The starting design was a nanobody that sat with CDR3 against a helix of its target, the Ruegeria ribonuclease E inhibitor RraB, and with CDR1 and CDR2 over the target's acidic strands.

Target sequence: MKSETYTEPSEALIAENAIIFQRFEENGVDLRQKLSFEFTIEFPSKQDAEAFVDQARALMRSIEADHRLGKSDATLFCDEDEESVDVTYSVSAKAEVRLISMIEQTLGNLAADHGGSECFWEFPDPANAELSVNSVEELKR

Starting nanobody: QVQLQESGGGLVQPGGSLRLSCAASGTESPLYAAGWYRQAPGKERELVASIKGRRRINYAESVEGRFTISRDNVKNTLYLQMNSLKPEDTAMYYCRDMRYLSWGQGTQVTVSS

Predicted structure:
Amino acid sequence: MKSETYTEPSEALIAENAIIFQRFEENGVDLRQKLSFEFTIEFPSKQDAEAFVDQARALMRSIEADHRLGKSDATLFCDEDEESVDVTYSVSAKAEVRLISMIEQTLGNLAADHGGSECFWEFPDPANAELSVNSVEELKR
Amino acid sequence: QVQLQESGGGLVQPGGSLRLSCAASGTESPLYAAGWYRQAPGKERELVASIKGRRRINYAESVEGRFTISRDNVKNTLYLQMNSLKPEDTAMYYCRDMRYLSWGQGTQVTVSS
Repeated sequence: MKSETYTEPSEALIAENAIIFQRFEENGVDLRQKLSFEFTIEFPSKQDAEAFVDQARALMRSIEADHRLGKSDATLFCDEDEESVDVTYSVSAKAEVRLISMIEQTLGNLAADHGGSECFWEFPDPANAELSVNSVEELKR
Repeated sequence: QVQLQESGGGLVQPGGSLRLSCAASGTESPLYAAGWYRQAPGKERELVASIKGRRRINYAESVEGRFTISRDNVKNTLYLQMNSLKPEDTAMYYCRDMRYLSWGQGTQVTVSS
């Protein structure tokens, strides 16, 4: 019932994301083309993460249709001995501040209903690569 | 603009401890995804520790169990507690805000044998 449709993002969120996009330009990222954005939320259990994804897919399909995006994809990750699960939505979209903020707001609102963390997003920059060797990076690109 | 200022580096004997700090300014919620990197002379910069969101913490294998990353959201400050320091830990240590793609200027850690 909750979050059946997405809503306008707050002005504070839009302003914060606008600053981040300006930093992307200053660092040479070409904002005129589609970028791959990763929206991540942490859940205390796989059950919570799966319940979130079950509802998030409908919302993301609606956003995809309204904004002519390609199909987004959700990946669940859990370290071997931990119960907590990360959900990452990969979205290919133009770097439009309002659009990215709306996705962040929508996923964040739904995540709160399922015990999830705040939603954060990033554009994966190779300079941010972790030292743990991620041999599977960029497999889906 | 997000600005990052590291402090806490210095000269220390092997087995000693240091606590690095990285104060962030220029936005309301910096360091949401952040980490410490280090670069020794002649080597590539490498990730030492990162914190993303509320609880996603990662460490390089070489420092696991000895280093602890933490963040104070009220002070907008990222910390790296470094214990059991080894000569191999000698490097310039950099703070990075991974959402704003910002680097600090670095703070030198020297562990003399």

In sequential numbering along each chain, binder Lys52, Arg55, Arg56, Arg96 and Arg99 formed salt bridges with target Glu122, Glu42, Asp86, Asp125 and Glu16, respectively. Binder Tyr32 rested on target Phe120, while binder Tyr100 and Leu101 covered the helix between Ile19 and Asn27. All structures and outcomes came from a model's prediction and assessment of the interface, with nothing measured in a laboratory.

The first mutant combined p.Ser50Asp, p.Asn58Thr and p.Tyr100Leu. Binder Ser50 and Asn58 had no consistent partners, whereas Tyr100 lay against target Ile19, Ile20 and Arg23. Predicted binding was reduced, and the model could not place the nanobody reliably. Losing the ring on the helix was a plausible cause, as was adding a carboxylate against an acidic target.

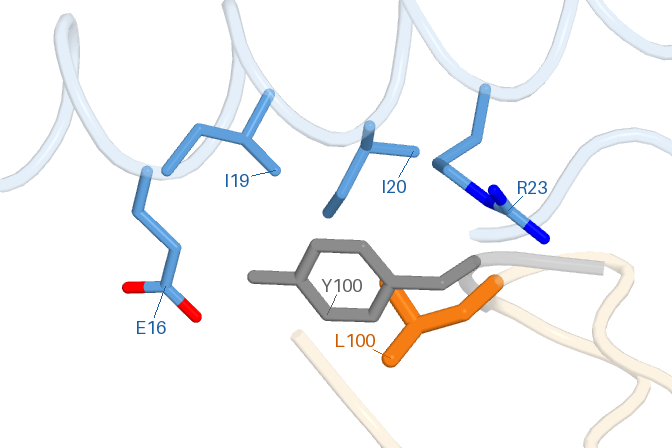
The p.Tyr100Leu site by target Ile19, Ile20 and Arg23, with the old side chain gray, the new one orange and target residues blue. Each close-up shows one of several predicted models, with close polar atoms joined by dashes; the description keeps to bonds found in a majority of the models.

The substitution p.Tyr32Pro replaced the CDR1 ring that lay on target Phe120. This mutant was expected to be a weaker binder than the start. No dependable pose emerged; proline probably gave up the aromatic packing and may also have distorted the loop.

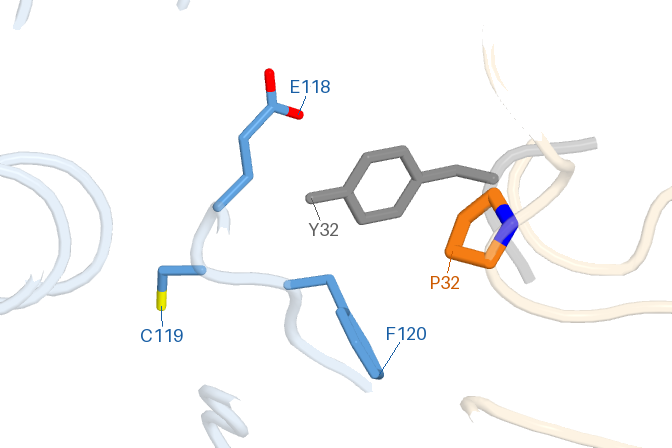
The p.Tyr32Pro site beside target Glu118, Cys119 and Phe120.

In CDR2, p.Lys52Arg exchanged the lysine paired with target Glu122 for another basic residue. Predicted affinity increased, and the mutant became the running best. Arg52 kept the salt bridge and also packed against Glu122, suggesting that its broad guanidinium group fitted this carboxylate better than an amine did.

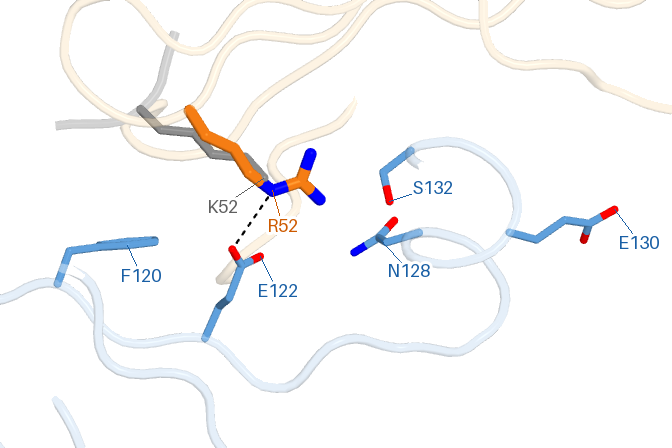
The p.Lys52Arg site with target Phe120, Glu122 and Glu130.

On that background came p.Tyr32His, p.Met98Glu and p.Arg99Lys. The old residues had, respectively, packed against target Phe120, grazed Asn128 and hydrogen-bonded to the Trp121 backbone. The set was predicted to impair binding. His32 and Lys99 preserved their predecessors' contacts, but the nanobody shifted, bringing its Glu28 near target Glu118. Repulsion there, or the extra negative charge of Glu98, may have been responsible.

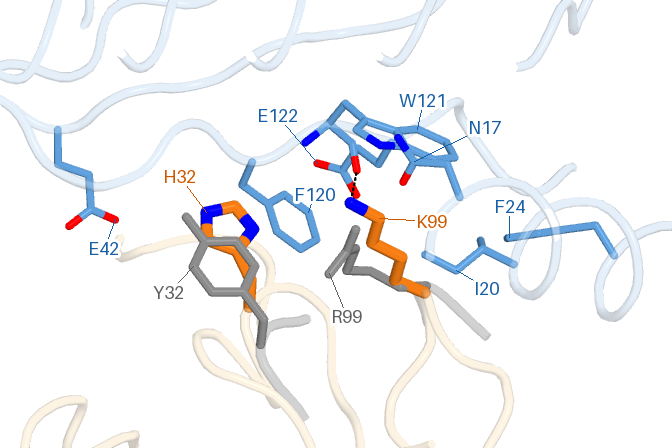
Substitutions p.Arg99Lys and p.Tyr32His near target Ile20, Phe120 and Trp121.

Another mutant carried p.Tyr32Trp, p.Arg99Trp and p.Ser102Leu, altering the ring on target Phe120 and the hydrogen-bond partners of target Trp121 and Arg23. It was far less likely to bind, by the model. With no reliable structure to inspect, crowding by the larger side chains and loss of a positive charge were only candidate explanations.

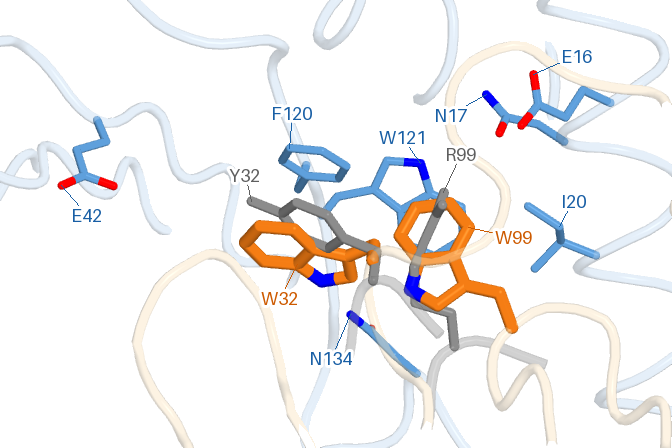
Substitutions p.Arg99Trp and p.Tyr32Trp near target Glu16, Phe120 and Trp121.

The substitutions p.Arg52Asp, p.Arg55Asn and p.Tyr100His changed the salt-bridge partner of target Glu122, a hydrogen-bond partner of target Ser84 and the ring on the helix. Predicted affinity decreased sharply, and the pose became uncertain. An aspartate facing Glu122 would turn attraction into repulsion, although its share of the loss was not isolated.

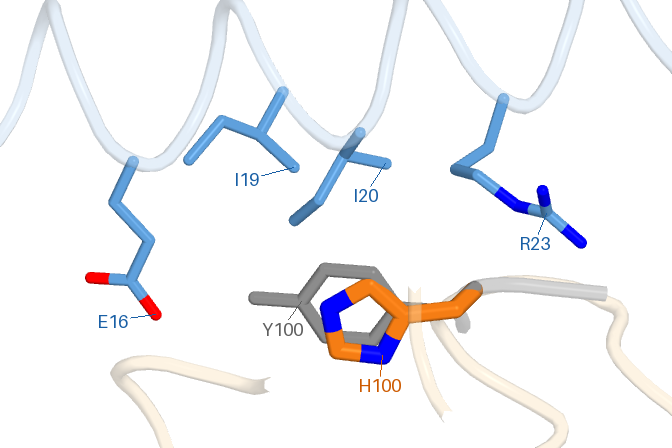
Substitution p.Tyr100His, laid onto the earlier pose, by target Ile19, Ile20 and Arg23.

Next were p.Gly53Pro, p.Arg96Pro and p.Tyr100Ser. Binder Gly53 had brushed target Glu42, Arg96 had hydrogen-bonded to target Asn128, and Tyr100 had covered target Ile19 and Ile20. A much weaker binder was expected. The model settled on no clear arrangement; the prolines may have strained both loops, and serine offered little to cover the isoleucines.

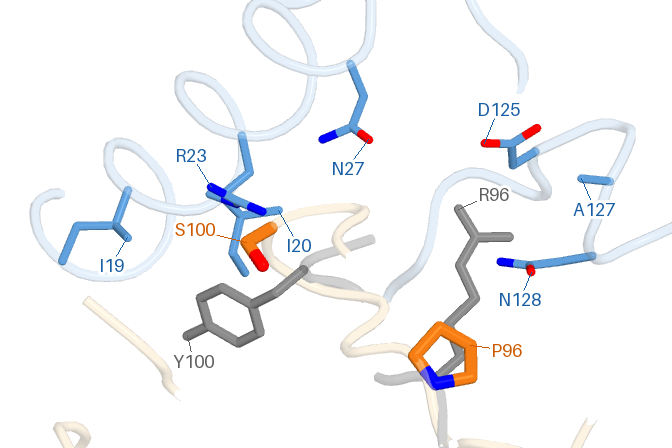
Substitutions p.Tyr100Ser and p.Arg96Pro, laid onto the earlier pose, by target Ile20, Arg23 and Asn128.

Within CDR3, p.Arg99Ser, p.Tyr100Trp and p.Ser102Thr replaced residues that met the target's Trp121 backbone, helix isoleucines and Arg23. Predicted binding was greatly reduced, leaving no trustworthy pose. Serine was probably too short to reach Trp121, and tryptophan may have fitted the tyrosine's space poorly.

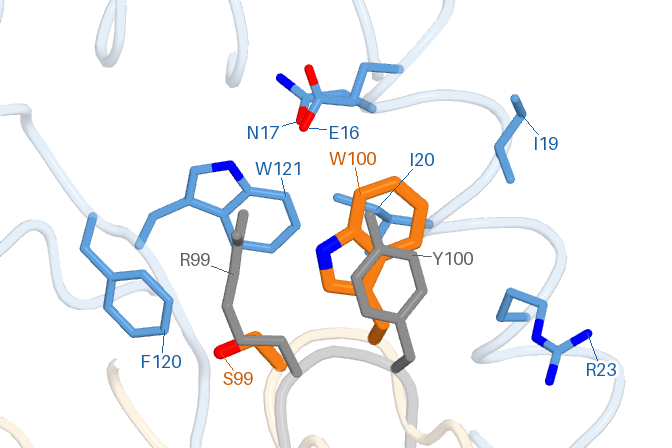
Substitutions p.Tyr100Trp and p.Arg99Ser with target Ile20, Arg23 and Trp121.

On its own, p.Arg56Ile replaced a CDR2 arginine that leaned on target Phe77 in the running best. It was predicted to impair binding severely, and the nanobody had no convincing placement. The Phe77 contact alone hardly explained so large an effect. Arginine's reach and charge near target Asp86, its partner in the starting design, probably mattered too.

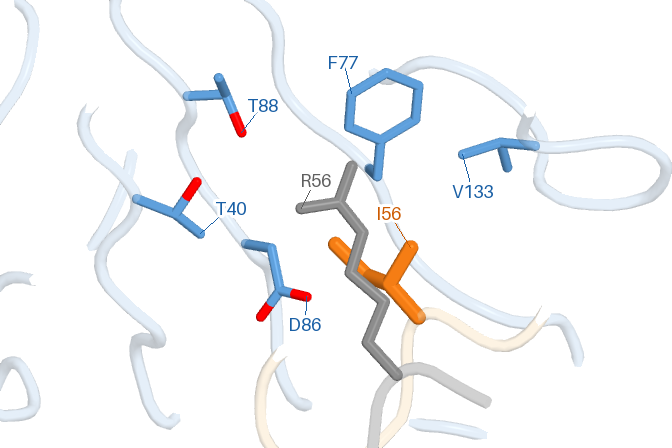
The p.Arg56Ile site among target Thr40, Phe77, Asp86 and Thr88.

The following mutant joined p.Gly53Leu, p.Arg56Ser and p.Leu101Ser. Gly53 had sat lightly by target Glu42, Arg56 on target Phe77, and Leu101 on target Phe24 and Asn27. By the model, binding became far less likely, with no well-defined complex. Removing Arg56 again might have sufficed, though bulk at 53 and lost hydrophobic packing at 101 could have contributed.

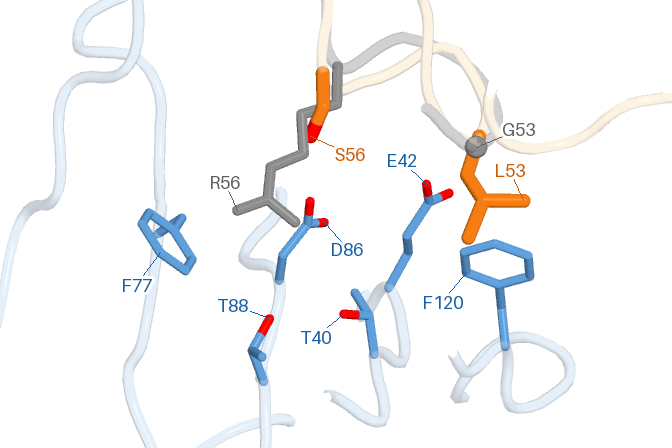
Substitutions p.Arg56Ser and p.Gly53Leu, laid onto the earlier pose, by target Glu42, Phe77 and Asp86.

With p.Ser102Gly, a CDR3 serine hydrogen-bonded to target Arg23 became glycine. Predicted affinity decreased. Gly102 only skimmed Arg23, and although binder Tyr100 gained contact with target Glu16, binder Arg99 lost its bond to the target's Trp121 backbone. The serine may therefore have helped hold the loop in position.

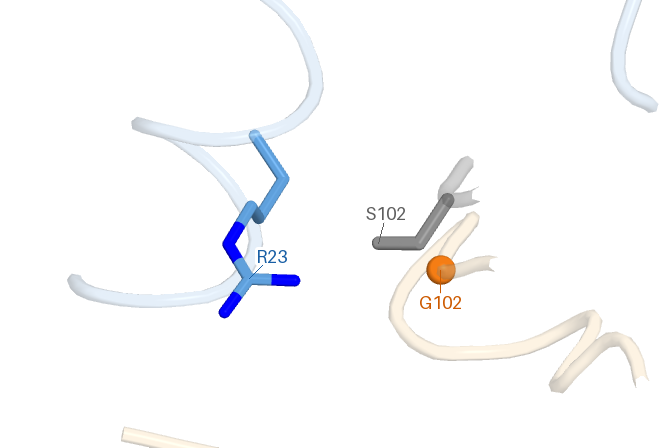
The p.Ser102Gly site next to target Arg23.

Also in CDR3, p.Arg96Lys, p.Arg99Gly and p.Tyr100Thr changed the hydrogen-bond partners of target Asn128 and Trp121 and the ring over target Ile19 and Ile20. The mutant was expected to be a far weaker binder. Its contacts could not be read with confidence, but shortening both 99 and 100 presumably removed much of the loop's binding surface.

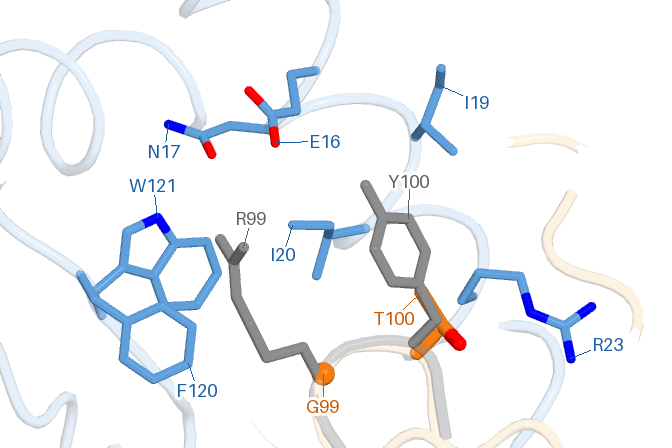
Substitutions p.Arg99Gly and p.Tyr100Thr, laid onto the earlier pose, by target Glu16, Ile20 and Trp121.

Still on the Arg52 design, p.Tyr32Phe, p.Arg54His and p.Arg55Ile replaced residues touching target Phe120, Glu42 and Ser84, respectively. Together they were predicted to improve binding, and all were carried into the running best. In a shifted pose, Ile55 nestled against target Phe77, Cys78, Asp79, Ser84, Val85 and Asp86. His54 retained target Glu42 and added hydrogen bonding to Asp86, while Phe32 touched target Thr40 as well as Phe120. Closer packing apparently outweighed the loss of two positive charges, though no single substitution could be credited.

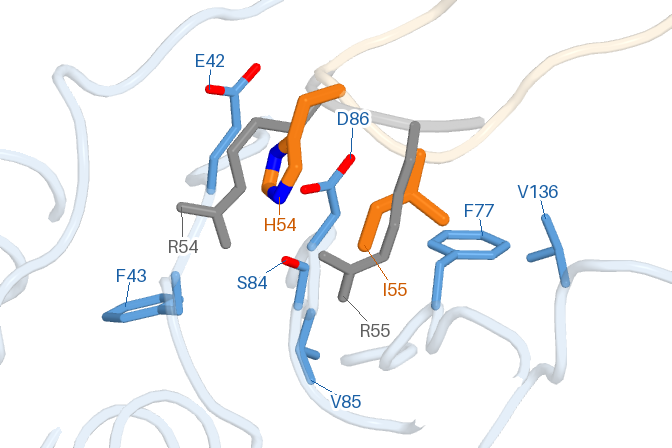
Substitutions p.Arg55Ile and p.Arg54His, with the old binder laid onto the new pose, by target Glu42, Phe77, Ser84 and Asp86.

Then came p.Arg52Asn, p.Tyr100Phe and p.Leu101Phe. Arg52 had been paired with target Glu122 and Glu130, Tyr100 had hydrogen-bonded to target Glu16 and, through its backbone, Arg23, and Leu101 had lain on target Phe24 and Asn27. Predicted binding was reduced. Both phenylalanines still packed on the helix, but without the hydrogen bonds, and Asn52 offered Glu122 only a neutral hydrogen bond. The lost polar and ionic interactions seemed the likeliest cost.

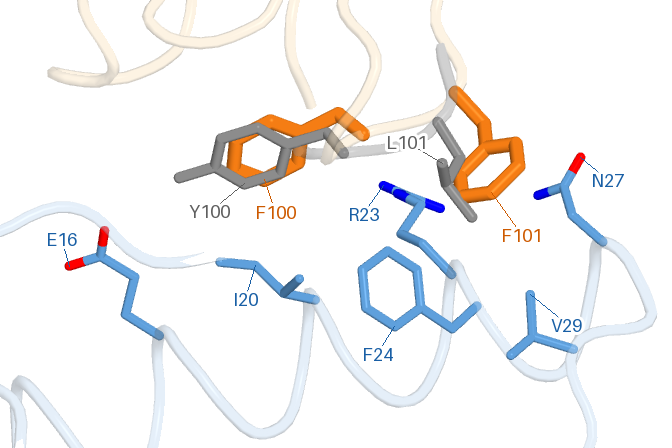
Substitutions p.Leu101Phe and p.Tyr100Phe along target Glu16, Ile20, Arg23 and Phe24.

The next set was p.Ser29Arg, p.Ala33Val and p.Met98Phe. In CDR1, Ser29 had hydrogen-bonded to target Glu118 and touched Phe120, and Ala33 had just reached target Glu122; Met98 in CDR3 had no regular partner. Predicted affinity increased, making this the running best. Arg29 formed salt bridges with target Glu16, Glu104 and Glu118 and bonded to the Cys119 backbone. Val33 packed against target Phe120 and Glu122, whereas Phe98 made only glancing contact. Framework Tyr37 and Leu47 also engaged target Asn128 and Leu131. A cation within the acidic cluster was an appealing explanation, but the added packing could have shared in the gain.

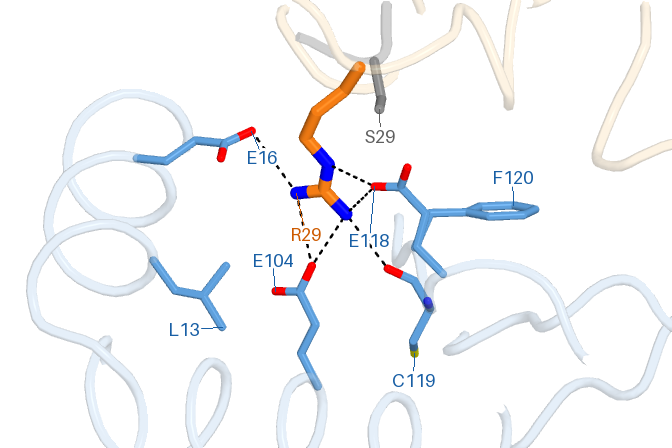
The p.Ser29Arg site among target Glu16, Glu104, Glu118 and Cys119.

A further mutant brought p.Arg29Thr, p.Ile55Val and p.Tyr59Arg. Arg29 had occupied the glutamate cluster, Ile55 the patch around target Phe77, and Tyr59 had met target Ser132 and Asn134. Predicted binding was essentially unchanged, and the running best was retained. Thr29 hydrogen-bonded to target Glu16, Val55 covered less of the same patch, and Arg59 scarcely reached Asn134. The contacts did not explain why losing salt bridges cost so little.

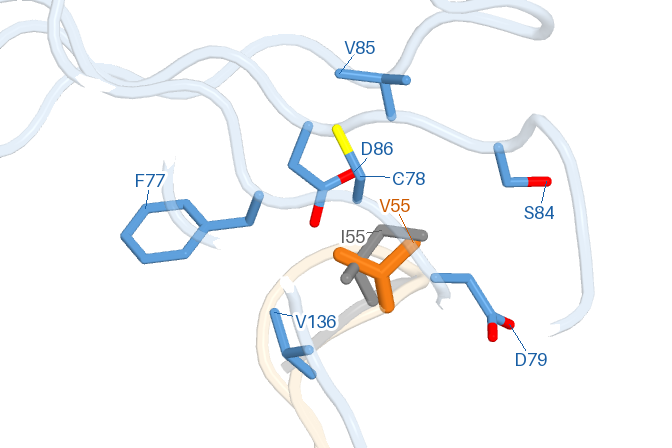
The p.Ile55Val site against target Phe77, Asp79, Ser84 and Asp86.

The substitutions p.Arg29Phe, p.His54Tyr and p.Ile55Arg revisited the cluster and the patch, and replaced the histidine bonded to target Glu42 and Asp86. This mutant was less likely to bind, by the model. The pose moved: Phe29 lay on target Ala12, Leu13 and Glu16, Tyr54 turned toward target Ser117 and Glu118, and Arg55 left Phe77 to pair with target Glu42, Asp79 and Glu82. The new salt bridges apparently did not make up for what was lost, which included the framework contacts of Tyr37 with target Asn128 and Leu47 with target Leu131.

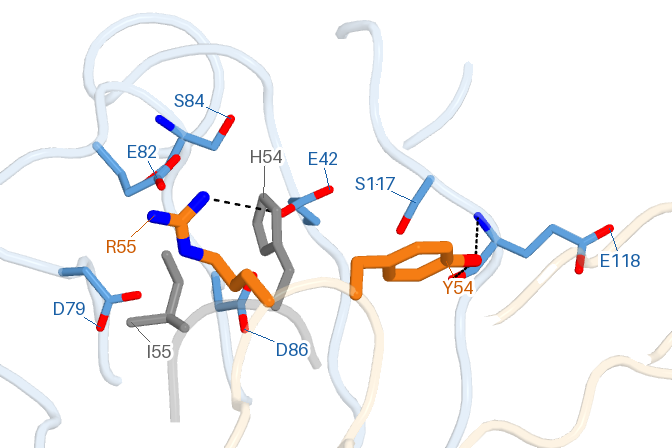
Substitutions p.Ile55Arg and p.His54Tyr near target Glu42, Asp79, Glu82 and Glu118.

In another mutant, p.Phe32Met, p.Ser50Gln and p.Gly53Ser replaced the ring on target Glu42, Glu118 and Phe120 and two small residues with only marginal contacts. Predicted affinity stayed about level, so these were not carried forward. Met32 kept target Phe120, Gln50 reached target Leu131, and Ser53 hydrogen-bonded to target Asp86. Those gains may have been offset as binder Arg29 lost its salt bridges to target Glu16 and Glu118.

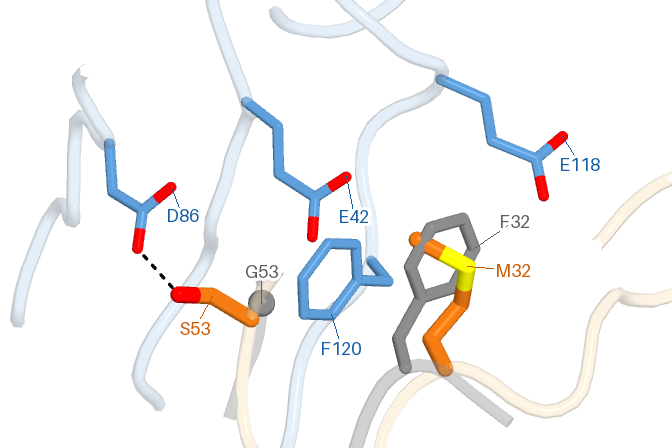
Substitutions p.Phe32Met and p.Gly53Ser with target Glu42, Asp86, Glu118 and Phe120.

The best design overall carried p.Ser29Arg, p.Tyr32Phe, p.Ala33Val, p.Lys52Arg, p.Arg54His, p.Arg55Ile and p.Met98Phe. It was expected to be a far stronger binder than the start, with moderate confidence in its modelled interface.

Final sequence: QVQLQESGGGLVQPGGSLRLSCAASGTERPLFVAGWYRQAPGKERELVASIRGHIRINYAESVEGRFTISRDNVKNTLYLQMNSLKPEDTAMYYCRDFRYLSWGQGTQVTVSS

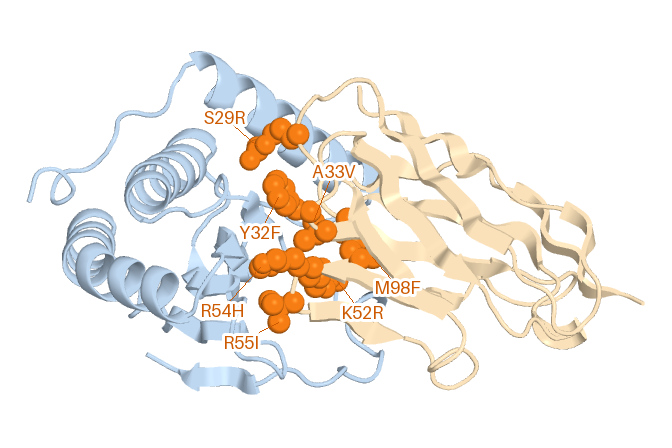
The whole final complex, with the target pale blue, the binder pale orange and side chains that differ from the start as orange spheres.

The predictions favored well-placed positive charge combined with close hydrophobic packing. Single substitutions supported binder Arg52 against target Glu122, Ser102 near target Arg23, and especially Arg56, which ended up against target Glu38, Phe77 and Thr88. Grouped substitutions pointed to a branched aliphatic residue at binder position 55 beside target Phe77, histidine at 54 by target Glu42 and Asp86, and phenylalanine or perhaps methionine at 32 with valine at 33 over target Phe120. Binder Arg29 suited the glutamate cluster, although one mutant did about as well without it. Along the helix, the model preferred designs that kept binder Arg99 for target Glu16 and Trp121, Tyr100 for target Glu16 and Ile20, and Leu101 for target Phe24. It disfavored mutants that added acidic residues or loop prolines, replaced Arg56, or either trimmed those CDR3 side chains or swapped in tryptophan.